# Tuning a minibinder against a Nocardia MarR regulator

The target is a DNA-binding transcriptional regulator of the MarR family from Nocardia, and the sequence used here may cover just one domain.

Target sequence: MNEVEHIERAMIGIRRRQTRRALSPDTPTGQVFDVLDVIEAHQDPTVSTVAAALAVDQPRASKLVAAAVADGSVRRVADQTDGRRSLLELTDRGTDILAAAHRRRQSAFDRAMSGWTPTERTEFARLLTRFVDALD

The site centers on the end of a target helix and the following loop, Ile39 to Pro45. Around it lie a strand carrying Glu89 and Leu90, and helical surfaces from Thr95 to Gln106 and from Ala125 to Asp133.

The starting binder has 72 residues: SSSEYLKKLLESAVEKFKNDEVQKSKFKKLLKGFNQASSKESFKRFLRKNIYRYPDDKEFVSVAKQALKELQ

Modelled complex:
């Protein structure tokens, strides 16, 4: 299965790029951005949601969330049905930061696919989505 | 009830786009969020986040806005 080995190698390369950003604490937009992505993507996100999504332990997730709150991009909101937990919410600043980051990422992806046919682009998006959804 | 209608609306969107992996994935995320939401207000915020995230996807935005309207 040569294609499966190639996919594994590619995924390791992607993970290494993400790990590099996580290990750069002096790049606040990078770490804040990862937290914002998780909050955007989940219903009723909590610190535990961030920990699971970023594959970090609870204390690290808590520090990342606290940094995003201090940056003014995230706020904590009390859960009306369970007062023991706080939900995480994007502020207007956090929403704007994330929108700009999406544009930058999409621009980078567009450049990476430079010279691809429209069919190759749409098939890659379709197949990658199916693959990621299957990994649950 | 409006909760039942909303669930059916989202389920219908998932089924309508079952052969479009990208659209199906987006609508499945909305349905999952609906099932997980702790309150009406928290689901409204989730819908707004998704509308803001995909502003050029007219079919997705239309369904998300319809869902918001049902929560009024």
């Amino acid at each position: 299965m040569n294609e499966v080995e190639h996919i594994e190698r590619a995924m390791i390369g992607i993970r290494r790029r993400q790990t590099r950003r996580a290990l750069s604490p002096d790049t606040p937009t990078g770490q804040v951005f990862d937290v914002l992505d998780v909050i955007e993507a989940h219903q009723d996100p909590t610190v535990s949601t961030v920990a699971a999504a970023l594959a970090v332990d609870q204390p690290r997730a808590s520090k990342l969330v606290a940094a995003a709150v201090a940056d003014g991009s995230v706020r904590r909101v009390a859960d009306q049905t369970d007062g023991r937990r706080s939900l995480l919410e994007l502020t207007d600043r956090g929403t704007d930061i994330l929108a700009a980051a999406h544009r930058r990422r999409q621009s980078a992806f567009d450049r990476a696919m430079s010279g691809w046919t429209p069919t190759e682009r749409t098939e890659f998006a379709r197949l990658l989505t199916r693959f990621v959804d299957a990994l649950d | 009830s409006s909760s039942e209608y909303l669930k059916k609306l989202l389920e219908s969107a998932v089924e309508k786009f079952k052969n479009d992996e990208v659209q199906k994935s987006k609508f499945k995320k909305l349905l999952k969020g609906f099932n997980q939401a702790s309150s009406k207000e928290s689901f409204k915020r989730f819908l707004r986040k998704n509308i803001y995230r995909y502003p050029d996807d007219k079919e997705f935005v239309s369904v998300a806005k319809q869902a918001l309207k049902e929560l009024q």

Each trial makes substitutions in the baseline, the best binder so far. Nothing here comes from measurement: structures and outcomes alike are predicted.

## 1. What does p.Phe43His + p.Phe46Ser + p.Arg53Lys do?

In binder helix 3, Phe43 grazes target Gln43, and Phe46 rests on target His42 and Gln43. Arg53 forms a salt bridge with target Glu40 and a hydrogen bond with target His102.

Prediction: The modelled interaction gets weaker, and the binder has no reliable placement. Lost aromatic packing or lost arginine bonds could be responsible.

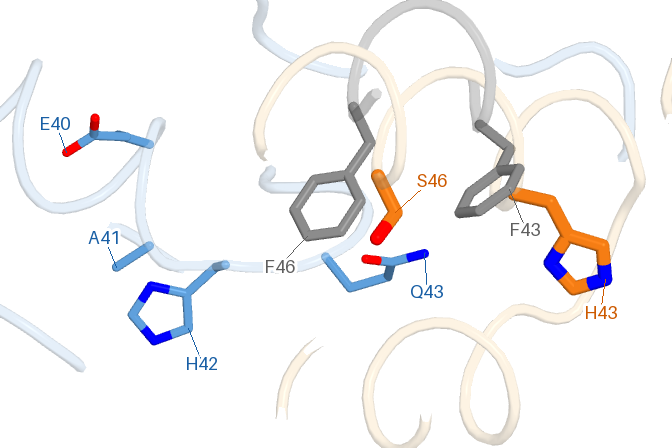
Binder p.Phe46Ser + p.Phe43His, with old side chains gray, new ones orange and target Glu40 to Gln43 blue. These views use one predicted model apiece and draw its polar contacts as dashes; only those that persist from model to model count as bonds in the text.

## 2. What about p.Phe43Leu alone?

Binder Phe43 makes only glancing contact with target Gln43.

Prediction: Leucine is predicted to be severely damaging. No dependable complex emerges, an effect that so small a contact does not explain.

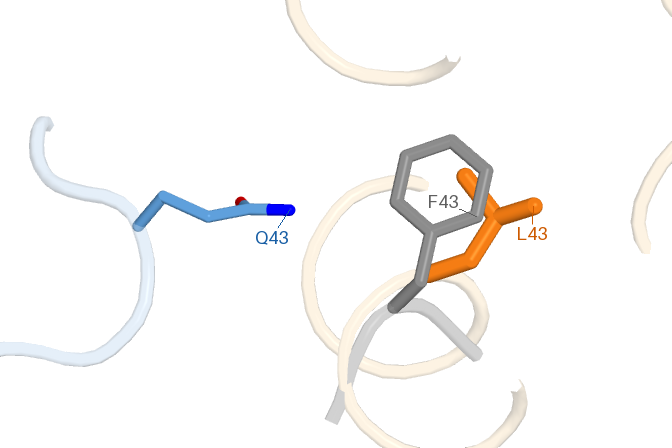
Binder p.Phe43Leu beside target Gln43.

## 3. How does p.Arg45Val + p.Lys49Gln + p.Arg53Asp fare?

Along helix 3, Arg45 pairs with target Glu89 and Arg53 with target Glu40. Lys49 lies against that same Glu40 and hydrogen-bonds to the target backbone at Ile39 and His42.

Prediction: The calculation strongly disfavors this set. Placement is uncertain, plausibly because three positive charges vanish and a negative one arrives opposite an acidic surface.

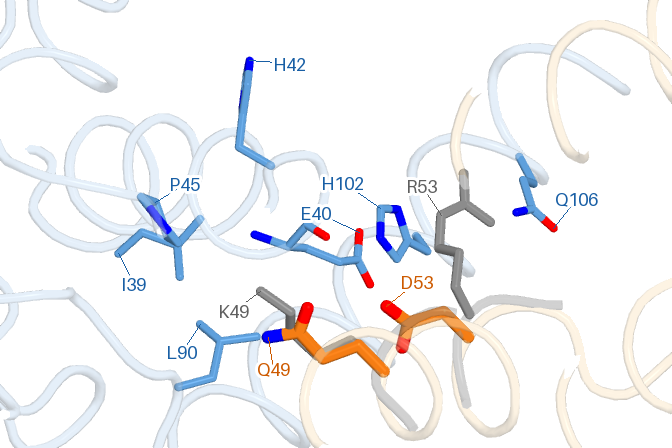
Binder p.Arg53Asp + p.Lys49Gln, overlaid on the baseline pose, near target Ile39, Glu40, His42 and His102.

## 4. Does p.Asn50Gln make a difference?

Asn50, in binder helix 3, has no consistent contact with the target.

Prediction: The substitution is predicted to be tolerated, with no clear gain, so the baseline stays. Gln50 hydrogen-bonds to the backbone of target Glu40, probably thanks to its extra methylene. Meanwhile, binder Tyr52 loses its bond to target Asp96.

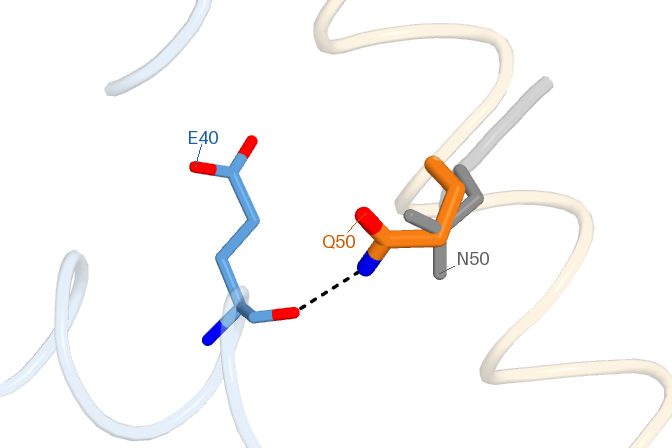
Binder p.Asn50Gln beside target Glu40.

## 5. What follows from p.Phe34Tyr?

This adds a hydroxyl to a helix 2 ring that has no regular target partner.

Prediction: The modelled interaction is essentially unchanged, and the baseline stands. Tyr34 also makes no lasting target contact, which may be why.

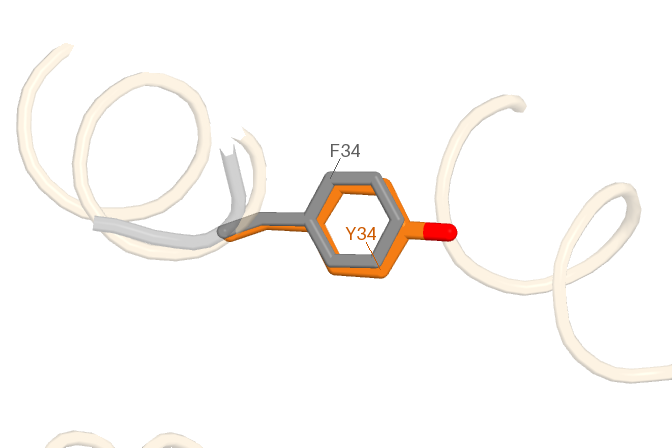
Binder p.Phe34Tyr, with no target residue near enough to draw.

## 6. What happens with p.Phe43Leu + p.Phe46Leu?

Both binder rings meet target Gln43, Phe43 only faintly, and Phe46 also touches target His42.

Prediction: The pair is about level by the score and is not adopted. Leu43 has no stable contact, and Leu46 just brushes target Gln43. Binder Ala37 and Ser38 lose their contacts, while binder Lys29, Gly33 and Arg45 gain bonds to target Asp133, Gln43 and Asp44, respectively. This rearrangement may offset the harm of p.Phe43Leu alone.

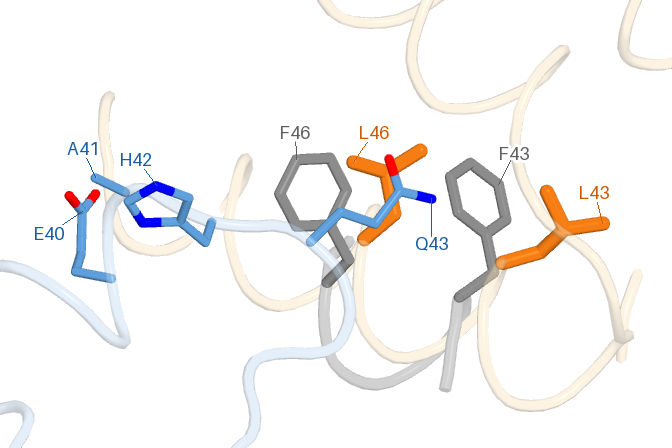
Binder p.Phe46Leu + p.Phe43Leu near target Glu40 to Gln43.

## 7. Where does p.Ser38His + p.Arg53His lead?

Ser38, in the binder loop before helix 3, hydrogen-bonds to target Asp44 through both backbone and side chain. Arg53 engages target Glu40 and His102.

Prediction: These substitutions are predicted to weaken binding greatly, and no trustworthy pose results. Histidine may be too bulky to replace the serine, and too short and weakly charged to replace the arginine.

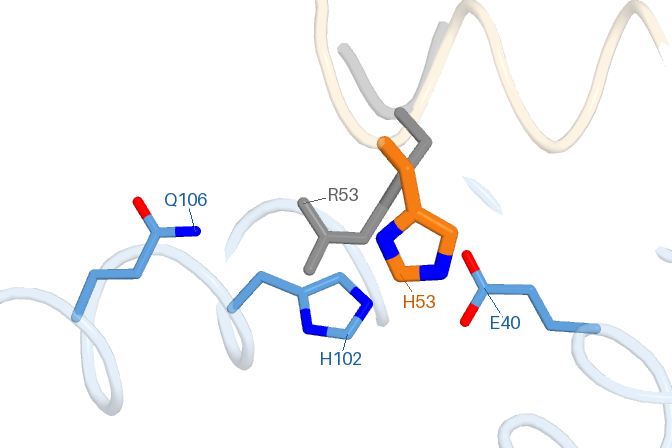
Binder p.Arg53His near target Glu40, His102 and Gln106.

## 8. What comes of p.Phe46His + p.Lys49Asn + p.Tyr52Arg?

Phe46 covers target His42 and Gln43, and Lys49 bonds to the nearby target backbone. Further along helix 3, Tyr52 leans on target Thr95 and hydrogen-bonds to target Asp96.

Prediction: The variant is inferior by the score. Its position on the target is unresolved, and with three contacts altered together, none can take the blame alone.

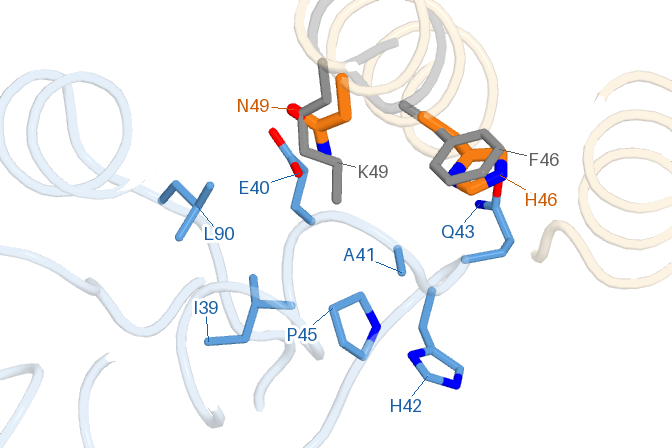
Binder p.Phe46His + p.Lys49Asn near target Ile39 to Gln43.

## 9. How does p.Lys49Ser perform alone?

Binder Lys49 stretches past target Glu40 to the backbone of target Ile39 and His42.

Prediction: Serine is predicted to be damaging. The binder cannot be placed with confidence, and the likely reason is that serine lacks lysine's reach and charge.

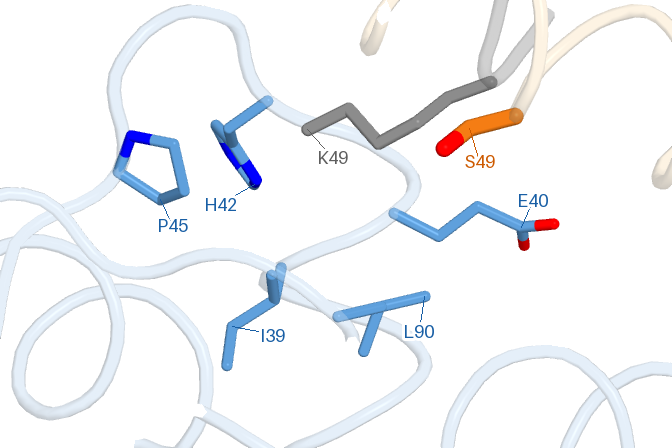
Binder p.Lys49Ser near target Ile39, Glu40 and His42.

## 10. What does p.Lys29His + p.Lys49Arg do?

Lys29, in helix 2, skims target Ala41. Lys49 holds the target backbone at Ile39 and His42.

Prediction: The modelled interaction gets stronger, and this becomes the baseline. His29 rests on target Ala41 and hydrogen-bonds to its backbone. Arg49 keeps lysine's contacts and adds packing against target Leu90, though binder Tyr52 loses its bond to target Asp96. A closer fit at either position could explain the gain.

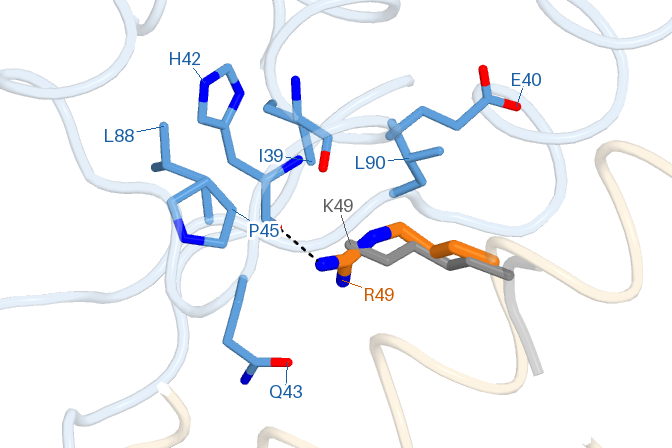
Binder p.Lys49Arg near target Ile39, Glu40, His42 and Leu90.

## 11. What about p.Ser2Phe + p.Phe34Tyr + p.Asn50Gln?

Ser2 lies at the binder's N-terminal end, Phe34 in helix 2 and Asn50 in helix 3. None consistently touches the target.

Prediction: The trio is predicted to be highly advantageous, and all three are carried forward. Gln50 and binder Arg49 both gain hydrogen bonds to the backbone of target Glu40, while Phe2 and Tyr34 find no regular partner. Those bonds may help, but p.Asn50Gln and p.Phe34Tyr are each neutral on the starting design, so the credit cannot be assigned.

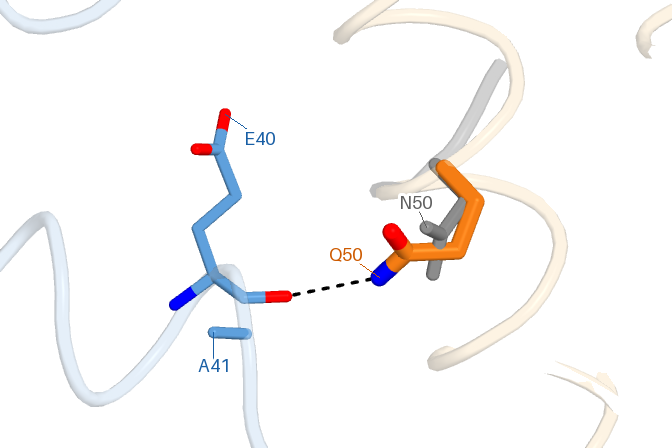
Binder p.Asn50Gln beside target Glu40 and Ala41.

## 12. How does p.Gly33Ser + p.Arg49Tyr + p.Arg53Ala fare?

Gly33, in helix 2, scarcely meets target Gln43. Arg49 bonds to the target backbone at Ile39, Glu40 and His42, and Arg53 to the side chains of target Glu40 and His102.

Prediction: This design is far inferior by the score. Ser33 settles against target Gln43, which binder Gln36 leaves. Tyr49 touches target Glu40 and Leu90 but bonds only to the latter's backbone, and Ala53 hardly reaches its partners. Losing both arginines probably outweighs the new contacts.

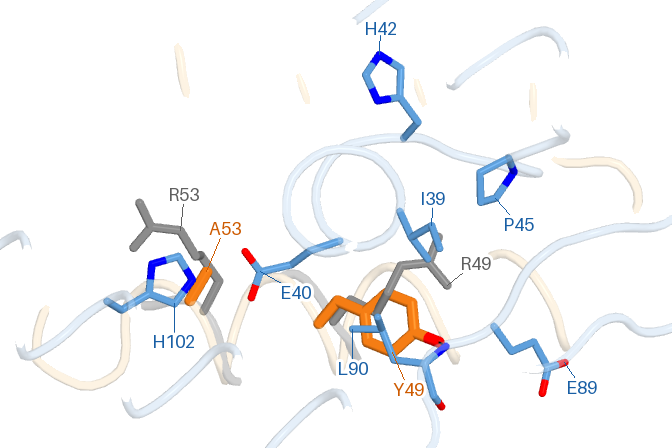
Binder p.Arg49Tyr + p.Arg53Ala near target Glu40, Leu90 and His102.

## 13. What happens with p.Arg45Phe + p.Arg53His?

These binder arginines form salt bridges with target Glu89 and Glu40, respectively.

Prediction: The modelled interaction gets much weaker. Phe45 still lies against target Glu89, and His53 hydrogen-bonds to target Glu40 and His102, but both salt bridges disappear. Binder His29 also loses its packing on target Ala41, and Arg49 its bond to target Glu40. Contact alone seems a poor replacement for charge pairing.

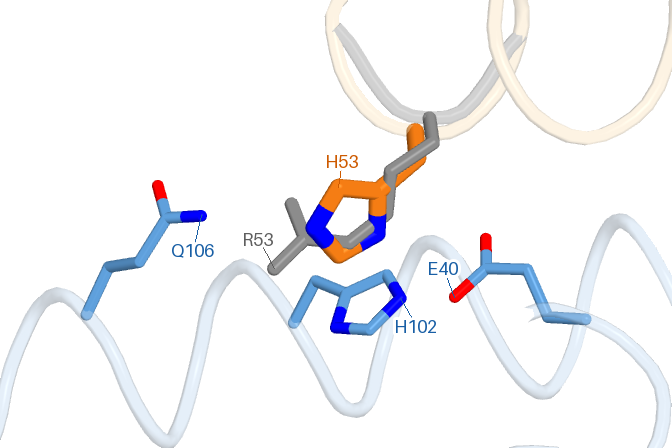
Binder p.Arg53His with target Glu40, His102 and Gln106.

## 14. What follows from p.Ala37Leu + p.Ser38Pro + p.Ser42Thr?

In the binder loop, Ala37 touches target Gln43 and Ser38 bonds to target Asp44. Ser42, early in helix 3, hydrogen-bonds to both.

Prediction: The set is heavily disfavored by the calculation, with no credible docked arrangement. Proline has neither a backbone NH nor a hydroxyl to donate, and the other two larger side chains may crowd the target loop.

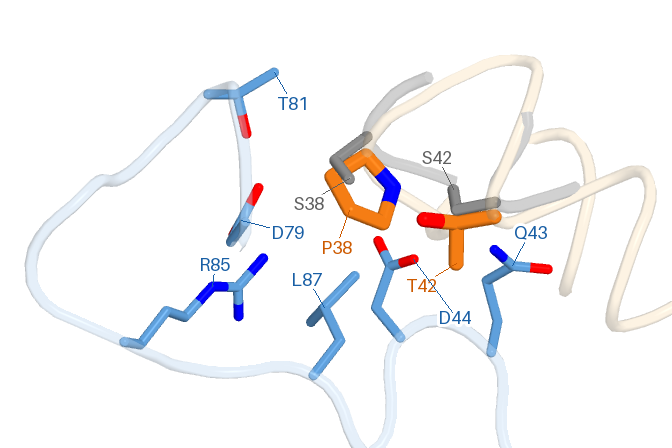
Binder p.Ser38Pro + p.Ser42Thr, overlaid on the baseline pose, near target Gln43, Asp44 and Leu87.

## 15. Where does p.Gly33Asn + p.Arg45Leu + p.Phe46Leu lead?

Gly33 grazes target Gln43, Arg45 pairs with target Glu89, and Phe46 spans target His42 and Gln43.

Prediction: The combination is predicted to weaken binding sharply. Asn33 gains packing and a backbone hydrogen bond at target Gln43, while binder Gln36 loses contact there. Leu45 only brushes target Glu89, and Leu46 retains just target Gln43. The missing salt bridge is one plausible cause.

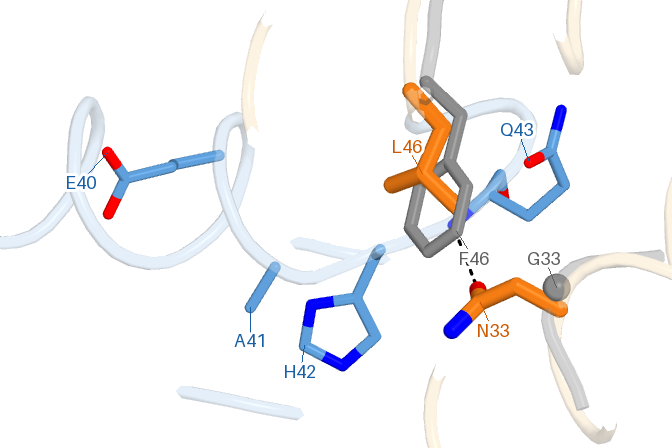
Binder p.Phe46Leu + p.Gly33Asn near target Glu40 to Gln43.

## 16. What comes of p.Ser25Asp + p.Ala37Gly + p.Arg49Glu?

Ser25, in helix 2, hydrogen-bonds to target Asp133. Ala37 meets target Gln43, and Arg49 bonds to the backbone around target Glu40.

Prediction: These substitutions are predicted to be very damaging, and the pose becomes uncertain. Repulsion is a likely contributor, since both new carboxylates would face acidic target residues.

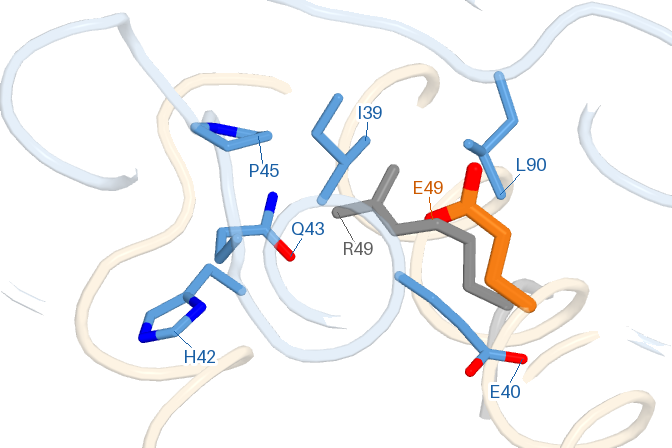
Binder p.Arg49Glu near target Ile39, Glu40, His42 and Leu90.

## 17. Does p.Gln50Glu make a difference?

Binder Gln50 hydrogen-bonds to the backbone of target Glu40. Glutamate has nearly the same shape.

Prediction: The modelled interaction gets far weaker, leaving no reliable pose. Charged glutamate cannot donate a hydrogen bond and probably repels target Glu40. Repulsion may matter more, as the original asparagine allows a complex without that bond.

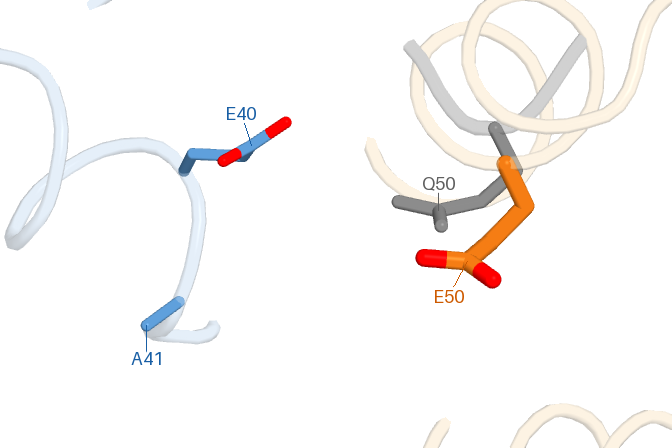
Binder p.Gln50Glu beside target Glu40 and Ala41.

## 18. How does p.Phe43His perform alone?

Binder Phe43 still makes only light contact with target Gln43.

Prediction: Histidine is predicted to strengthen binding and joins the baseline. His43 hydrogen-bonds to target Gln43, suggesting that a polar ring suits this spot. The loss in trial 1 may therefore reflect the accompanying substitutions or the different baseline.

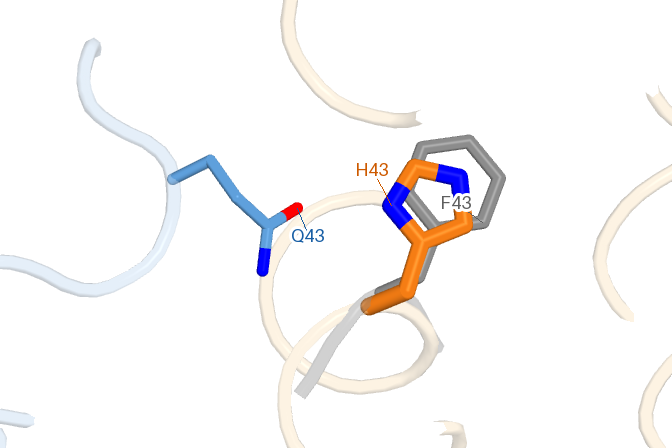
Binder p.Phe43His beside target Gln43.

## 19. What does p.Gln50Asp do?

This replaces the binder amide that bonds to the backbone of target Glu40.

Prediction: Aspartate is strongly disfavored by the calculation, and no convincing complex forms. With both acids faring alike, negative charge near target Glu40 is the likely problem.

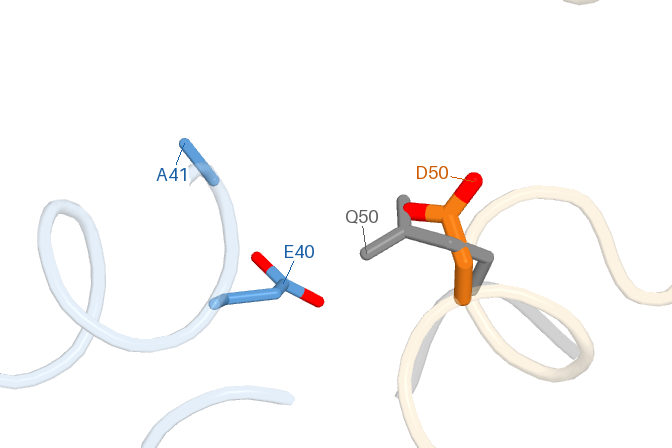
Binder p.Gln50Asp beside target Glu40 and Ala41.

## What this target wants

The best design comes from trial 18 and carries p.Ser2Phe + p.Lys29His + p.Phe34Tyr + p.Phe43His + p.Lys49Arg + p.Asn50Gln. It is far superior to the start by the score, and its interface is confidently predicted.

Final sequence: SFSEYLKKLLESAVEKFKNDEVQKSKFKHLLKGYNQASSKESHKRFLRRQIYRYPDDKEFVSVAKQALKELQ

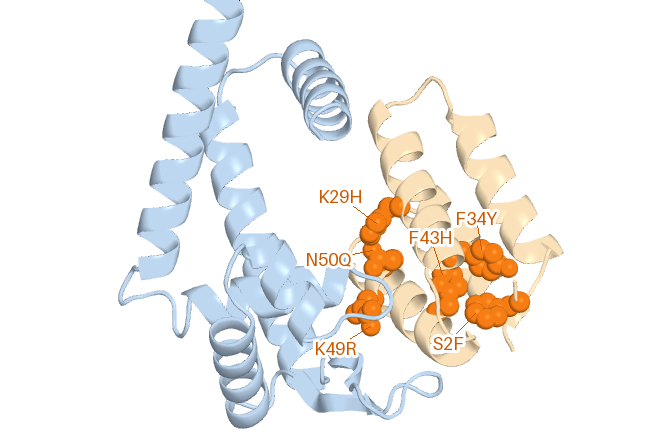
The final complex, with the target pale blue, the binder pale orange and side chains that differ from the start as orange spheres.

The predictions favor long, positive side chains on binder helix 3. Arg45 pairs with target Glu89, and Arg53 engages target Glu40 and His102, although neither is tested alone. In the final model, Arg49 bonds to the target backbone at Ile39 and His42, lies against target Leu90 and also pairs with target Glu89.

Around the target loop, the calculations prefer hydrogen-bonding partners: binder His43 for target Gln43 and, as parts of combinations, Gln50 and His29 for the backbone of target Glu40 and Ala41. Small binder residues Ala37, Ser38 and Ser42 fit against target Gln43 and Asp44. Aromatic Phe46 and Tyr52 add packing, while binder Glu21, Val22 and Ser25 meet the target's last helix.

The predictions argue against acids at binder position 50, short or acidic residues at 49, leucine alone at 43, combinations that strip the helix 3 arginines, and proline with added bulk around the binder loop.